User: The target is a bacterial HhH-GPD domain-containing protein.

Target sequence: MYPRIFKLKFPRVEIAHWTDRYSYTGGDHPLEKLGAAARDRGYLRPTEFLALCRWKTARTVKQCSSNSAQQIQDATQLAFSTGDDRAKIGILRLLAGVDWATASVVLHFCDRQPYPILDFRALWSLGSKQPSSYTFDFWWAYTTFIRQLAGSTGHSMRTIDRALWQYSKEHQPPRRRGVGCRG

Starting nanobody, numbered sequentially: QVQLVESGGALVQPGGSLRLSCAASGFTFSTYPMRWYRQAPGKEREWVATITSSSIIKAYEDSVKGRFTISRDDARNTVYLQMNSLKPEDTAVYYCAKPHTRGGRLLPTASWGQGTQVTVSS

Modelled complex:
């Protein structure tokens, strides 16, 4: 792990300020309640799974809806019950429509251990380019950094995610058309 | 009494194949996911593969993906690990595992077999 991959673009004391400005449509309180229920039960029901997918992006909802109830229950039950982080995110990514970013949302709201959400705005607020493809090592470096930030500041994963997203929303330049895809 | 008995481990050349079996008894096998782990000398036990009770989800650790296949036969209460294209780094004791439950919920802890030795020697 290289110690300087990530660096917060704003002072840590401003985390609460950026969180308070959080403007993502629909908010996230229903997802927190949904996640707590799934955490207690040990797996996601289809409607809960689809709600998480839709919250993250409408683009893959059709693929996410093609998973059977049994596929969703089996994959999430295994992912939430293992102690192996490679298994957690790898198992979730077997579900149709679930990439690294969507798998990170599922873990963020539903797992008993704390996980951040992989998002291009969050990465930008940490001074990081979105890689062309995610790897476990990148995800784990990101997860470890955010866990350390949470521990040192006393903020929850949800609070930090809101702050990172909102700071980027207000400060990140729009992506340029014709240069190539960037997150 | 939960019992898990692994078999099929052997000495093989690199590039060879083996099929491991894990015979299970003492629980309703068809309702549980089953896992394979391995432990090389001086290393921590590491996850290799998992199969759900329905066999709909089969998940693999990255280093074995495409080479190993997990399967189950519920009529025989047996989980299998087909290992192809074996490499020296696959040398380990291989264990099958049945997750523990509490109130119907799967736990990260498990019941383990005694293991079967796989040695891949150049």
């Amino acid at each position: 792990m290289y110690p300087r991959i990530f660096k917060l673009k704003f002072p840590r004391v401003e985390i609460a300020h950026w969180t308070d400005r959080y403007s993502y449509t629909g908010g996230d309180h229903p997802l927190e309640k949904l996640g707590a229920a799934a955490r207690d039960r040990g797996y996601l029901r289809p409607t809960e799974f689809l709600a998480l997918c839709r919250w993250k992006t409408a683009r893959t909802v059709k693929q996410c809806s093609s998973n059977s109830a049994q596929q969703i229950q089996d994959a999430t039950q295994l992912a939430f019950s293992t102690g192996d982080d490679r298994a957690k995110i790898g198992i979730l990514r077997l579900l149709a429509g679930v990439d690294w970013a969507t798998a990170s949302v599922v873990l963020h709201f539903c797992d008993r251990q704390p996980y951040p959400i992989l998002d291009f705005r969050a990465l930008w607020s940490l001074g990081s380019k979105q890689p062309s493809s995610y790897t476990f090592d990148f995800w784990w470096a990101y997860t470890t950094f955010i866990r350390q930030l949470a521990g040192s500041t006393g903020h929850s994963m949800r609070t930090i995610d809101r702050a990172l997203w909102q700071y980027s929303k207000e400060h990140q330049p729009p992506r340029r058309r014709g240069v190539g895809c960037r997150g | 009494q939960v019992q898990l008995v692994e078999s099929g481990g052997a000495l093989v050349q690199p590039g060879g194949s083996l099929r491991l079996s894990c015979a299970a008894s003492g629980f309703t096998f068809s309702t549980y996911p089953m896992r394979w782990y391995r432990q090389a000398p001086g290393k921590e036990r590491e996850w290799v593969a998992t199969i759900t009770s329905s066999s709909i989800i089969k998940a693999y650790e990255d280093s074995v993906k495409g080479r190993f296949t997990i399967s189950r036969d519920d009529a025989r209460n047996t989980v299998y690990l087909q290992m192809n294209s074996l490499k020296p780094e696959d040398t380990a004791v291989y264990y099958c595992a049945k997750p523990h439950t509490r109130g119907g919920r799967l736990l990260p802890t498990a019941s383990w077999g005694q293991g079967t030795q796989v040695t891949v020697s150049s």

Advisor: All structures and effects on binding here are a prediction model's plausible guesses, not measurements.

User: The first trial is Arg105→Glu in the nanobody's CDR3. What happens?

Advisor: Arg105 hydrogen-bonds to the backbone of target Arg39 and lies near target Arg112. The substitution is predicted to be very harmful, leaving no reliable pose. Glutamate might seem suited to these positive neighbours, but it probably lacks arginine's reach and cannot donate that bond.

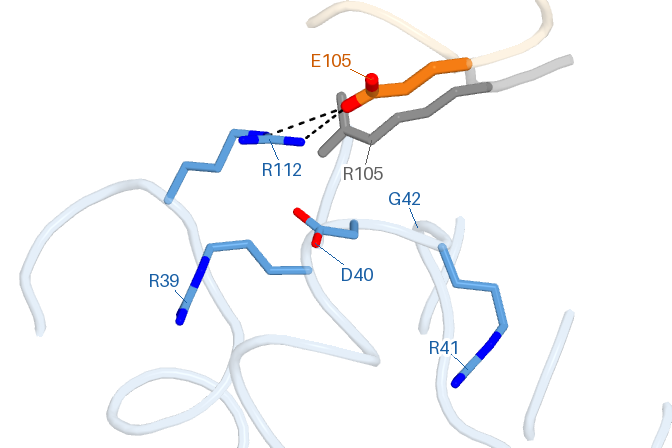
Arg105→Glu, with the old side chain gray, the new one orange, and target residues including Arg39 and Arg112 blue. Dashes in these pictures mark polar contacts in a single prediction; the description keeps to bonds found in a majority of the models.

User: What about Thr52→Val, Ile56→Trp and Arg105→Trp together?

Advisor: In CDR2, Thr52 touches target Asp74 and Leu78, and Ile56 meets target Gln70 and Gln71; Arg105 bonds to target Arg39. This set is predicted to be very harmful. No convincing complex forms, perhaps because the tryptophans are too bulky.

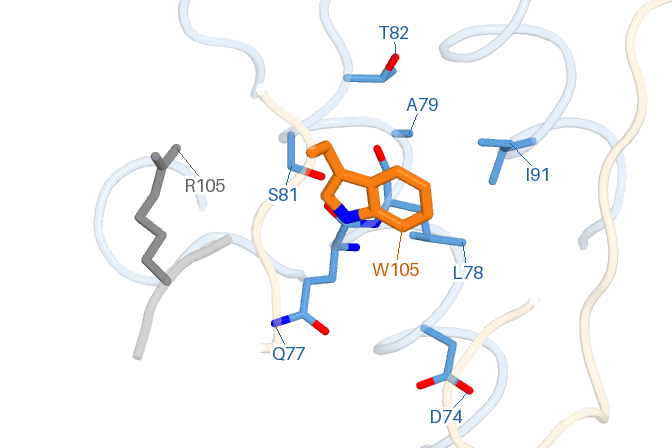
Arg105→Trp, overlaid on the earlier pose, with target Gln77, Leu78 and Ser81.

User: And Ser54→His?

Advisor: Ser54 in CDR2 hydrogen-bonds to target Asp74. Histidine is predicted to be severely harmful. The nanobody has no dependable placement, suggesting that a ring cannot replace the small hydroxyl there.

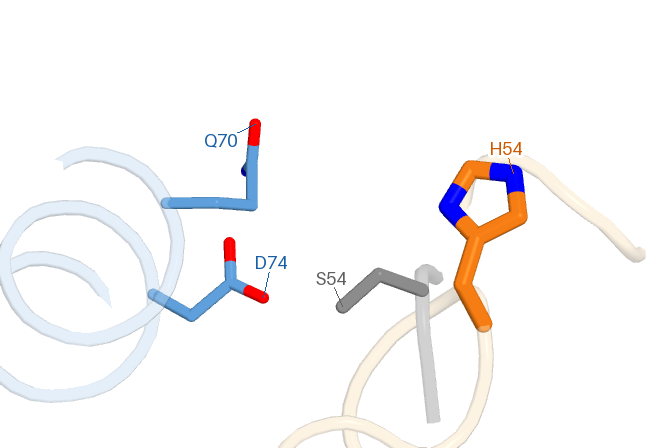
Ser54→His beside target Gln70 and Asp74.

User: How do Ser54→Thr, His100→Asn and Pro108→Ile fare?

Advisor: Ser54 bonds to target Asp74; in CDR3, His100 has no stable contact and Pro108 grazes target Ser81 and Gly83. The combination is predicted to be helpful and becomes the working design. Thr54 keeps the bond and adds target Gln70, Ile108 rests against target Ser81 and Thr82, and Asn100 makes no lasting contact. Added packing may explain the gain, though no substitution is tested alone.

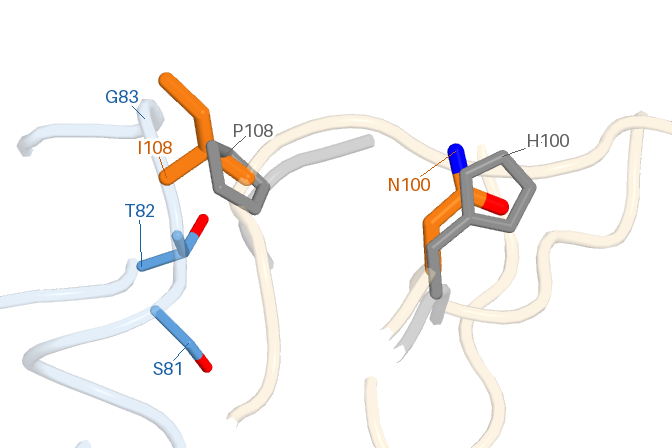
Pro108→Ile and His100→Asn, with target Ser81, Thr82 and Gly83.

User: Next, Thr52→His, Ala59→Val and Ile108→Ser?

Advisor: Thr52 now hydrogen-bonds to target Asp74, Ala59 touches target Ile91, and Ile108 meets target Ser81 and Thr82. Together they are predicted to be very harmful. No clear pose emerges; crowding in CDR2 or lost packing at 108 could be responsible.

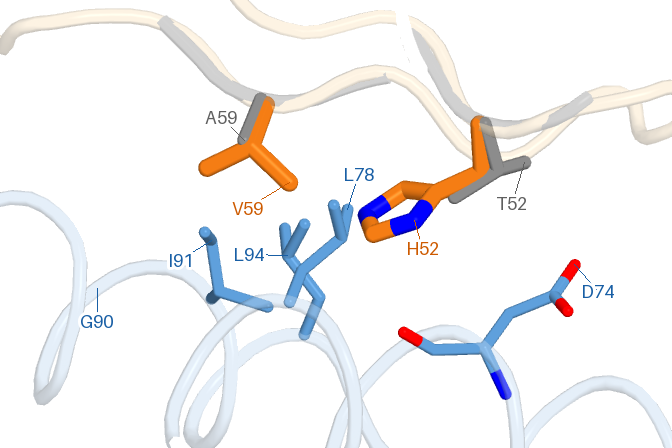
Thr52→His and Ala59→Val, overlaid on the earlier pose, with target Asp74, Leu78 and Ile91.

User: What does Ile56→Val do?

Advisor: Ile56 lies against target Gln70 and Gln71. Shortening it is predicted to be harmful. Valine retains only Gln71, and the binder's Thr54 also loses Gln70, so covering that glutamine seems to matter.

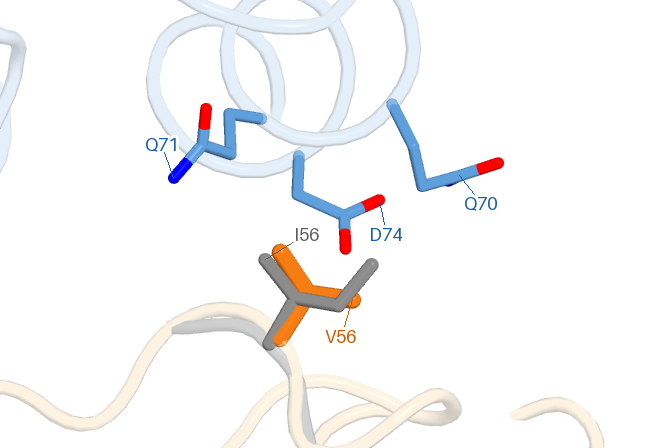
Ile56→Val with target Gln70, Gln71 and Asp74.

User: And Arg35→Gln in CDR1?

Advisor: Arg35 hydrogen-bonds to target Ser81. The change is predicted to be harmful. Glutamine only brushes target Thr82, and binder Thr52 loses its bond to target Asp74 and contact with Leu78. New contacts from Ala59 to target Leu94 and from Ile108 to target Ser81's backbone apparently cannot make up for arginine's reach.

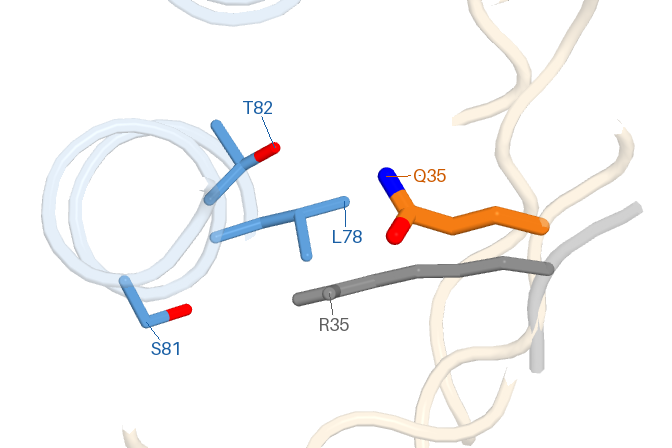
Arg35→Gln with target Leu78, Ser81 and Thr82.

User: What about Thr54→Ser, Ile56→Arg and Ile108→Tyr?

Advisor: Thr54 and Ile56 cover target Gln70, Gln71 and Asp74, while Ile108 meets target Ser81 and Thr82. This trial is predicted to be strongly harmful. Tyrosine adds target Gly83, Arg112 and Gln113, but Ser54 and Arg56 scarcely reach the target, and Thr52 loses its Asp74 bond. A looser CDR2 probably outweighs the gains elsewhere.

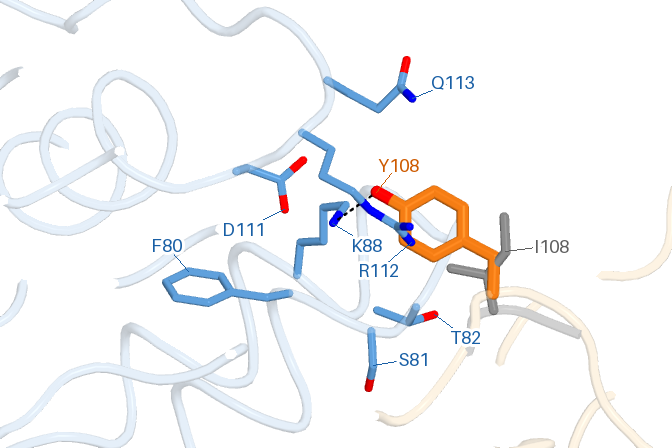
Ile108→Tyr with target Ser81, Thr82, Arg112 and Gln113.

User: And Thr52→Trp alone?

Advisor: Thr52 bonds to target Asp74 and touches Leu78. Tryptophan is predicted to be very harmful. No credible pose remains, likely because its large ring cannot fit against the helix.

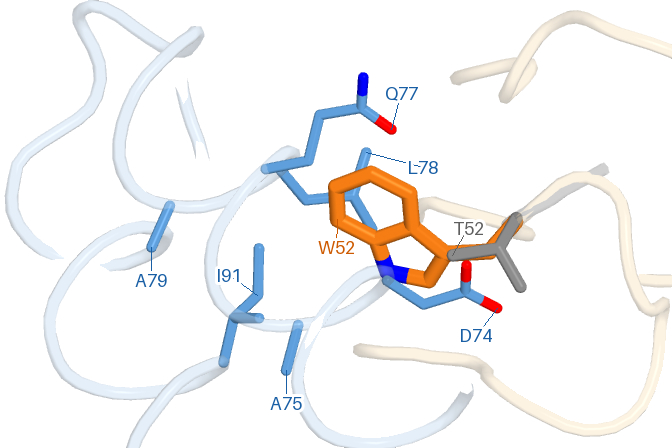
Thr52→Trp, overlaid on the earlier pose, with target Asp74 and Leu78.

User: How about Arg105→Asp?

Advisor: Arg105 reaches the backbone of target Arg39. Aspartate is predicted to be severely harmful. As with glutamate, the complex has no settled arrangement, suggesting that a shorter, acidic side chain cannot do arginine's job.

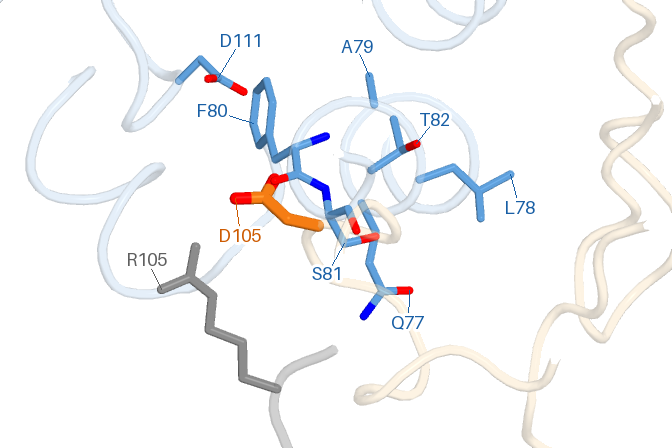
Arg105→Asp, overlaid on the earlier pose, with target Gln77, Phe80 and Ser81.

User: What follows from Arg35→Glu, Ile56→Leu and Arg105→Ser?

Advisor: The arginines bond to target Ser81 and Arg39, and Ile56 touches target Gln70 and Gln71. The set is predicted to be very harmful. The nanobody shifts: Glu35 bonds to target Thr82, Leu56 meets target Gln70 and Asp74, Ser105 has no stable partner, and Leu106 leaves target Gln77 and Ser81. Losing both arginines may remove two anchors.

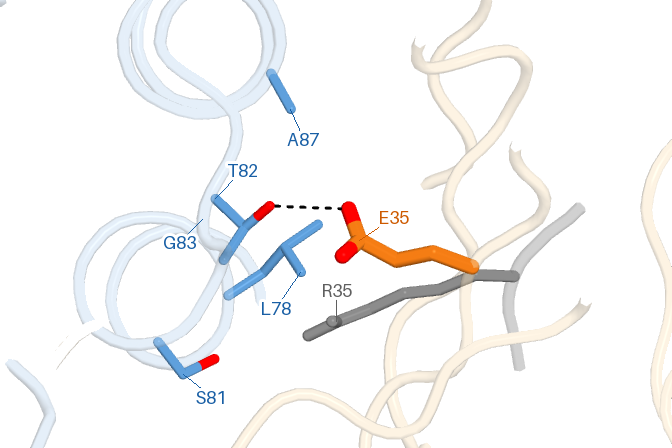
Arg35→Glu with target Ser81 and Thr82.

User: And Ala110→Gln in CDR3?

Advisor: Ala110 has no consistent contact with the target. Glutamine is predicted to be helpful and joins the working design. It makes no regular contact either, so the contacts do not explain the gain.

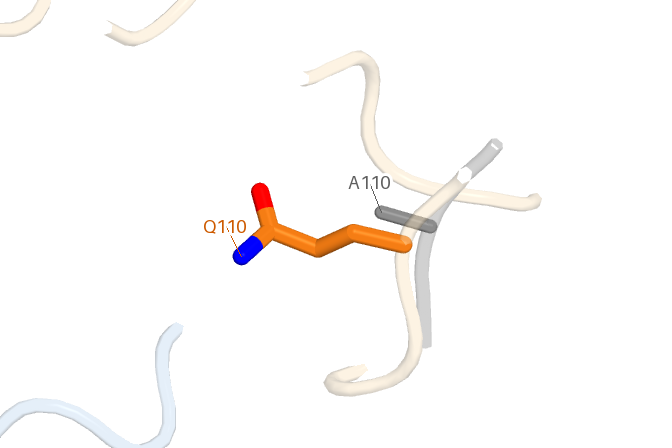
Ala110→Gln, with no target residue close enough to draw.

User: What about Leu107→Trp?

Advisor: Leu107 in CDR3 only skims target Ser81. Enlarging it is predicted to be very harmful. Tryptophan still just skims Ser81, and binder Arg105 even gains target Asp40 and Arg41, leaving the loss unexplained by contacts.

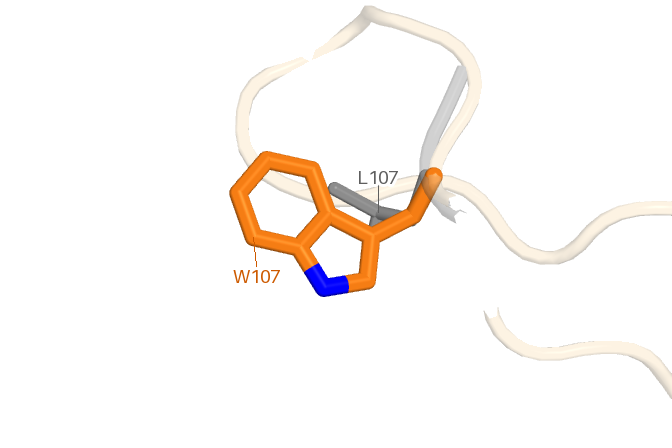
Leu107→Trp, with no target residue near enough to show.

User: How does Thr52→Ser fare?

Advisor: Thr52 sits against target Asp74 and Leu78, bonding to the aspartate. Serine is predicted to be very helpful and enters the working design. It keeps those contacts, while binder Ile57 gains target Leu78 and Arg105 trades its bond to target Arg39 for contact with Gly42. Dropping a methyl while keeping the hydroxyl may let CDR2 settle closer.

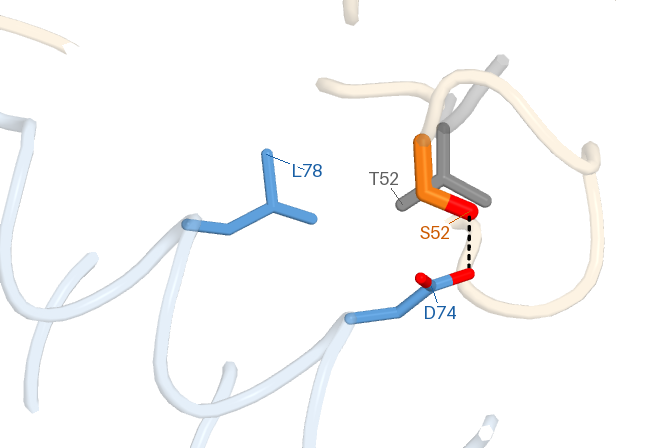
Thr52→Ser with target Asp74 and Leu78.

User: And Ile108→Val?

Advisor: Ile108 rests on target Ser81 and Thr82. The swap is predicted to be harmless, with no real gain, so isoleucine stays. Valine keeps both contacts, suggesting that the extra carbon is dispensable.

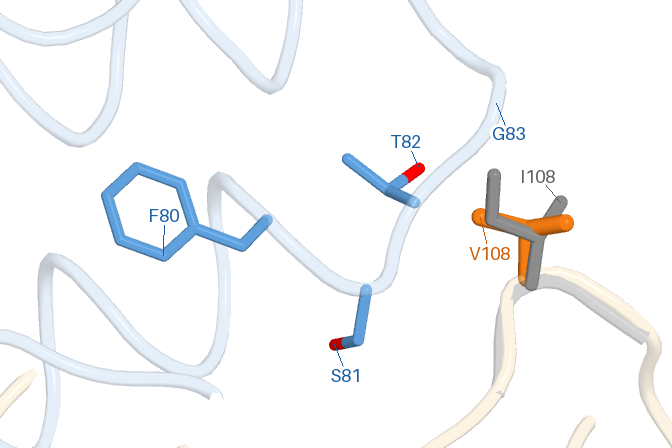
Ile108→Val with target Ser81 and Thr82.

User: What about Ile56→Leu alone?

Advisor: Ile56 contacts target Gln70 and Gln71. Leucine is predicted to be harmless but no better, leaving the working design unchanged. It keeps only Gln70; binder Arg35 gains a bond to target Ser81's backbone, and Trp47 loses target Arg86. Given the valine result, Gln70 seems the more important glutamine.

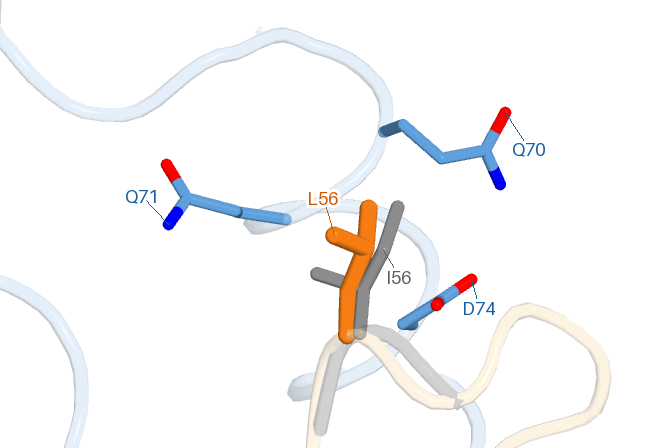
Ile56→Leu with target Gln70, Gln71 and Asp74.

User: And Ser52→Tyr?

Advisor: Ser52 bonds to target Asp74 and touches Leu78. Tyrosine is predicted to be severely harmful. No trustworthy pose results; despite its hydroxyl, it probably crowds the helix as tryptophan would.

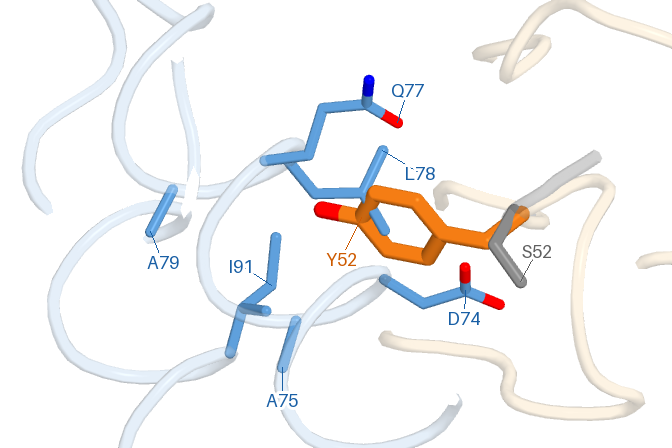
Ser52→Tyr, overlaid on the earlier pose, with target Asp74 and Leu78.

User: Which design is best overall?

Advisor: The one carrying Thr52→Ser, Ser54→Thr, His100→Asn, Pro108→Ile and Ala110→Gln. It is predicted to bind far better than the start, with a confidently modelled interface.

Its sequence: QVQLVESGGALVQPGGSLRLSCAASGFTFSTYPMRWYRQAPGKEREWVATISSTSIIKAYEDSVKGRFTISRDDARNTVYLQMNSLKPEDTAVYYCAKPNTRGGRLLITQSWGQGTQVTVSS

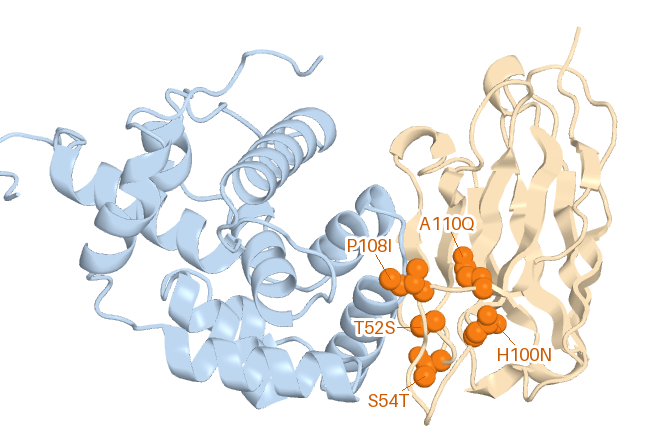
The final complex, with the target pale blue, the binder pale orange and the changed side chains as orange spheres.

User: What does this target want from a binder?

Advisor: The predictions favor a CDR2 fitted closely to the target helix bearing Gln70, Asp74 and Leu78. That means small hydroxyl side chains bonding to Asp74, with serine at binder position 52 and threonine at 54, plus isoleucine or leucine at 56 to reach Gln70.

Around target Ser81 and Thr82, they favor the binder's Arg35 and isoleucine or valine at 108, while its Arg105 extends to target Arg41 and Gly42. Glutamine at 110 is favored for unclear reasons. The binder's Pro33, Thr50, Ile57, Ala59 and Leu106 add packing, and its framework Tyr37 and Trp47 meet target Asp84, though none of these is varied alone.

The predictions argue against rings at 52 or 54, acids at 105, valine at 56, glutamine at 35 and tryptophan at 107.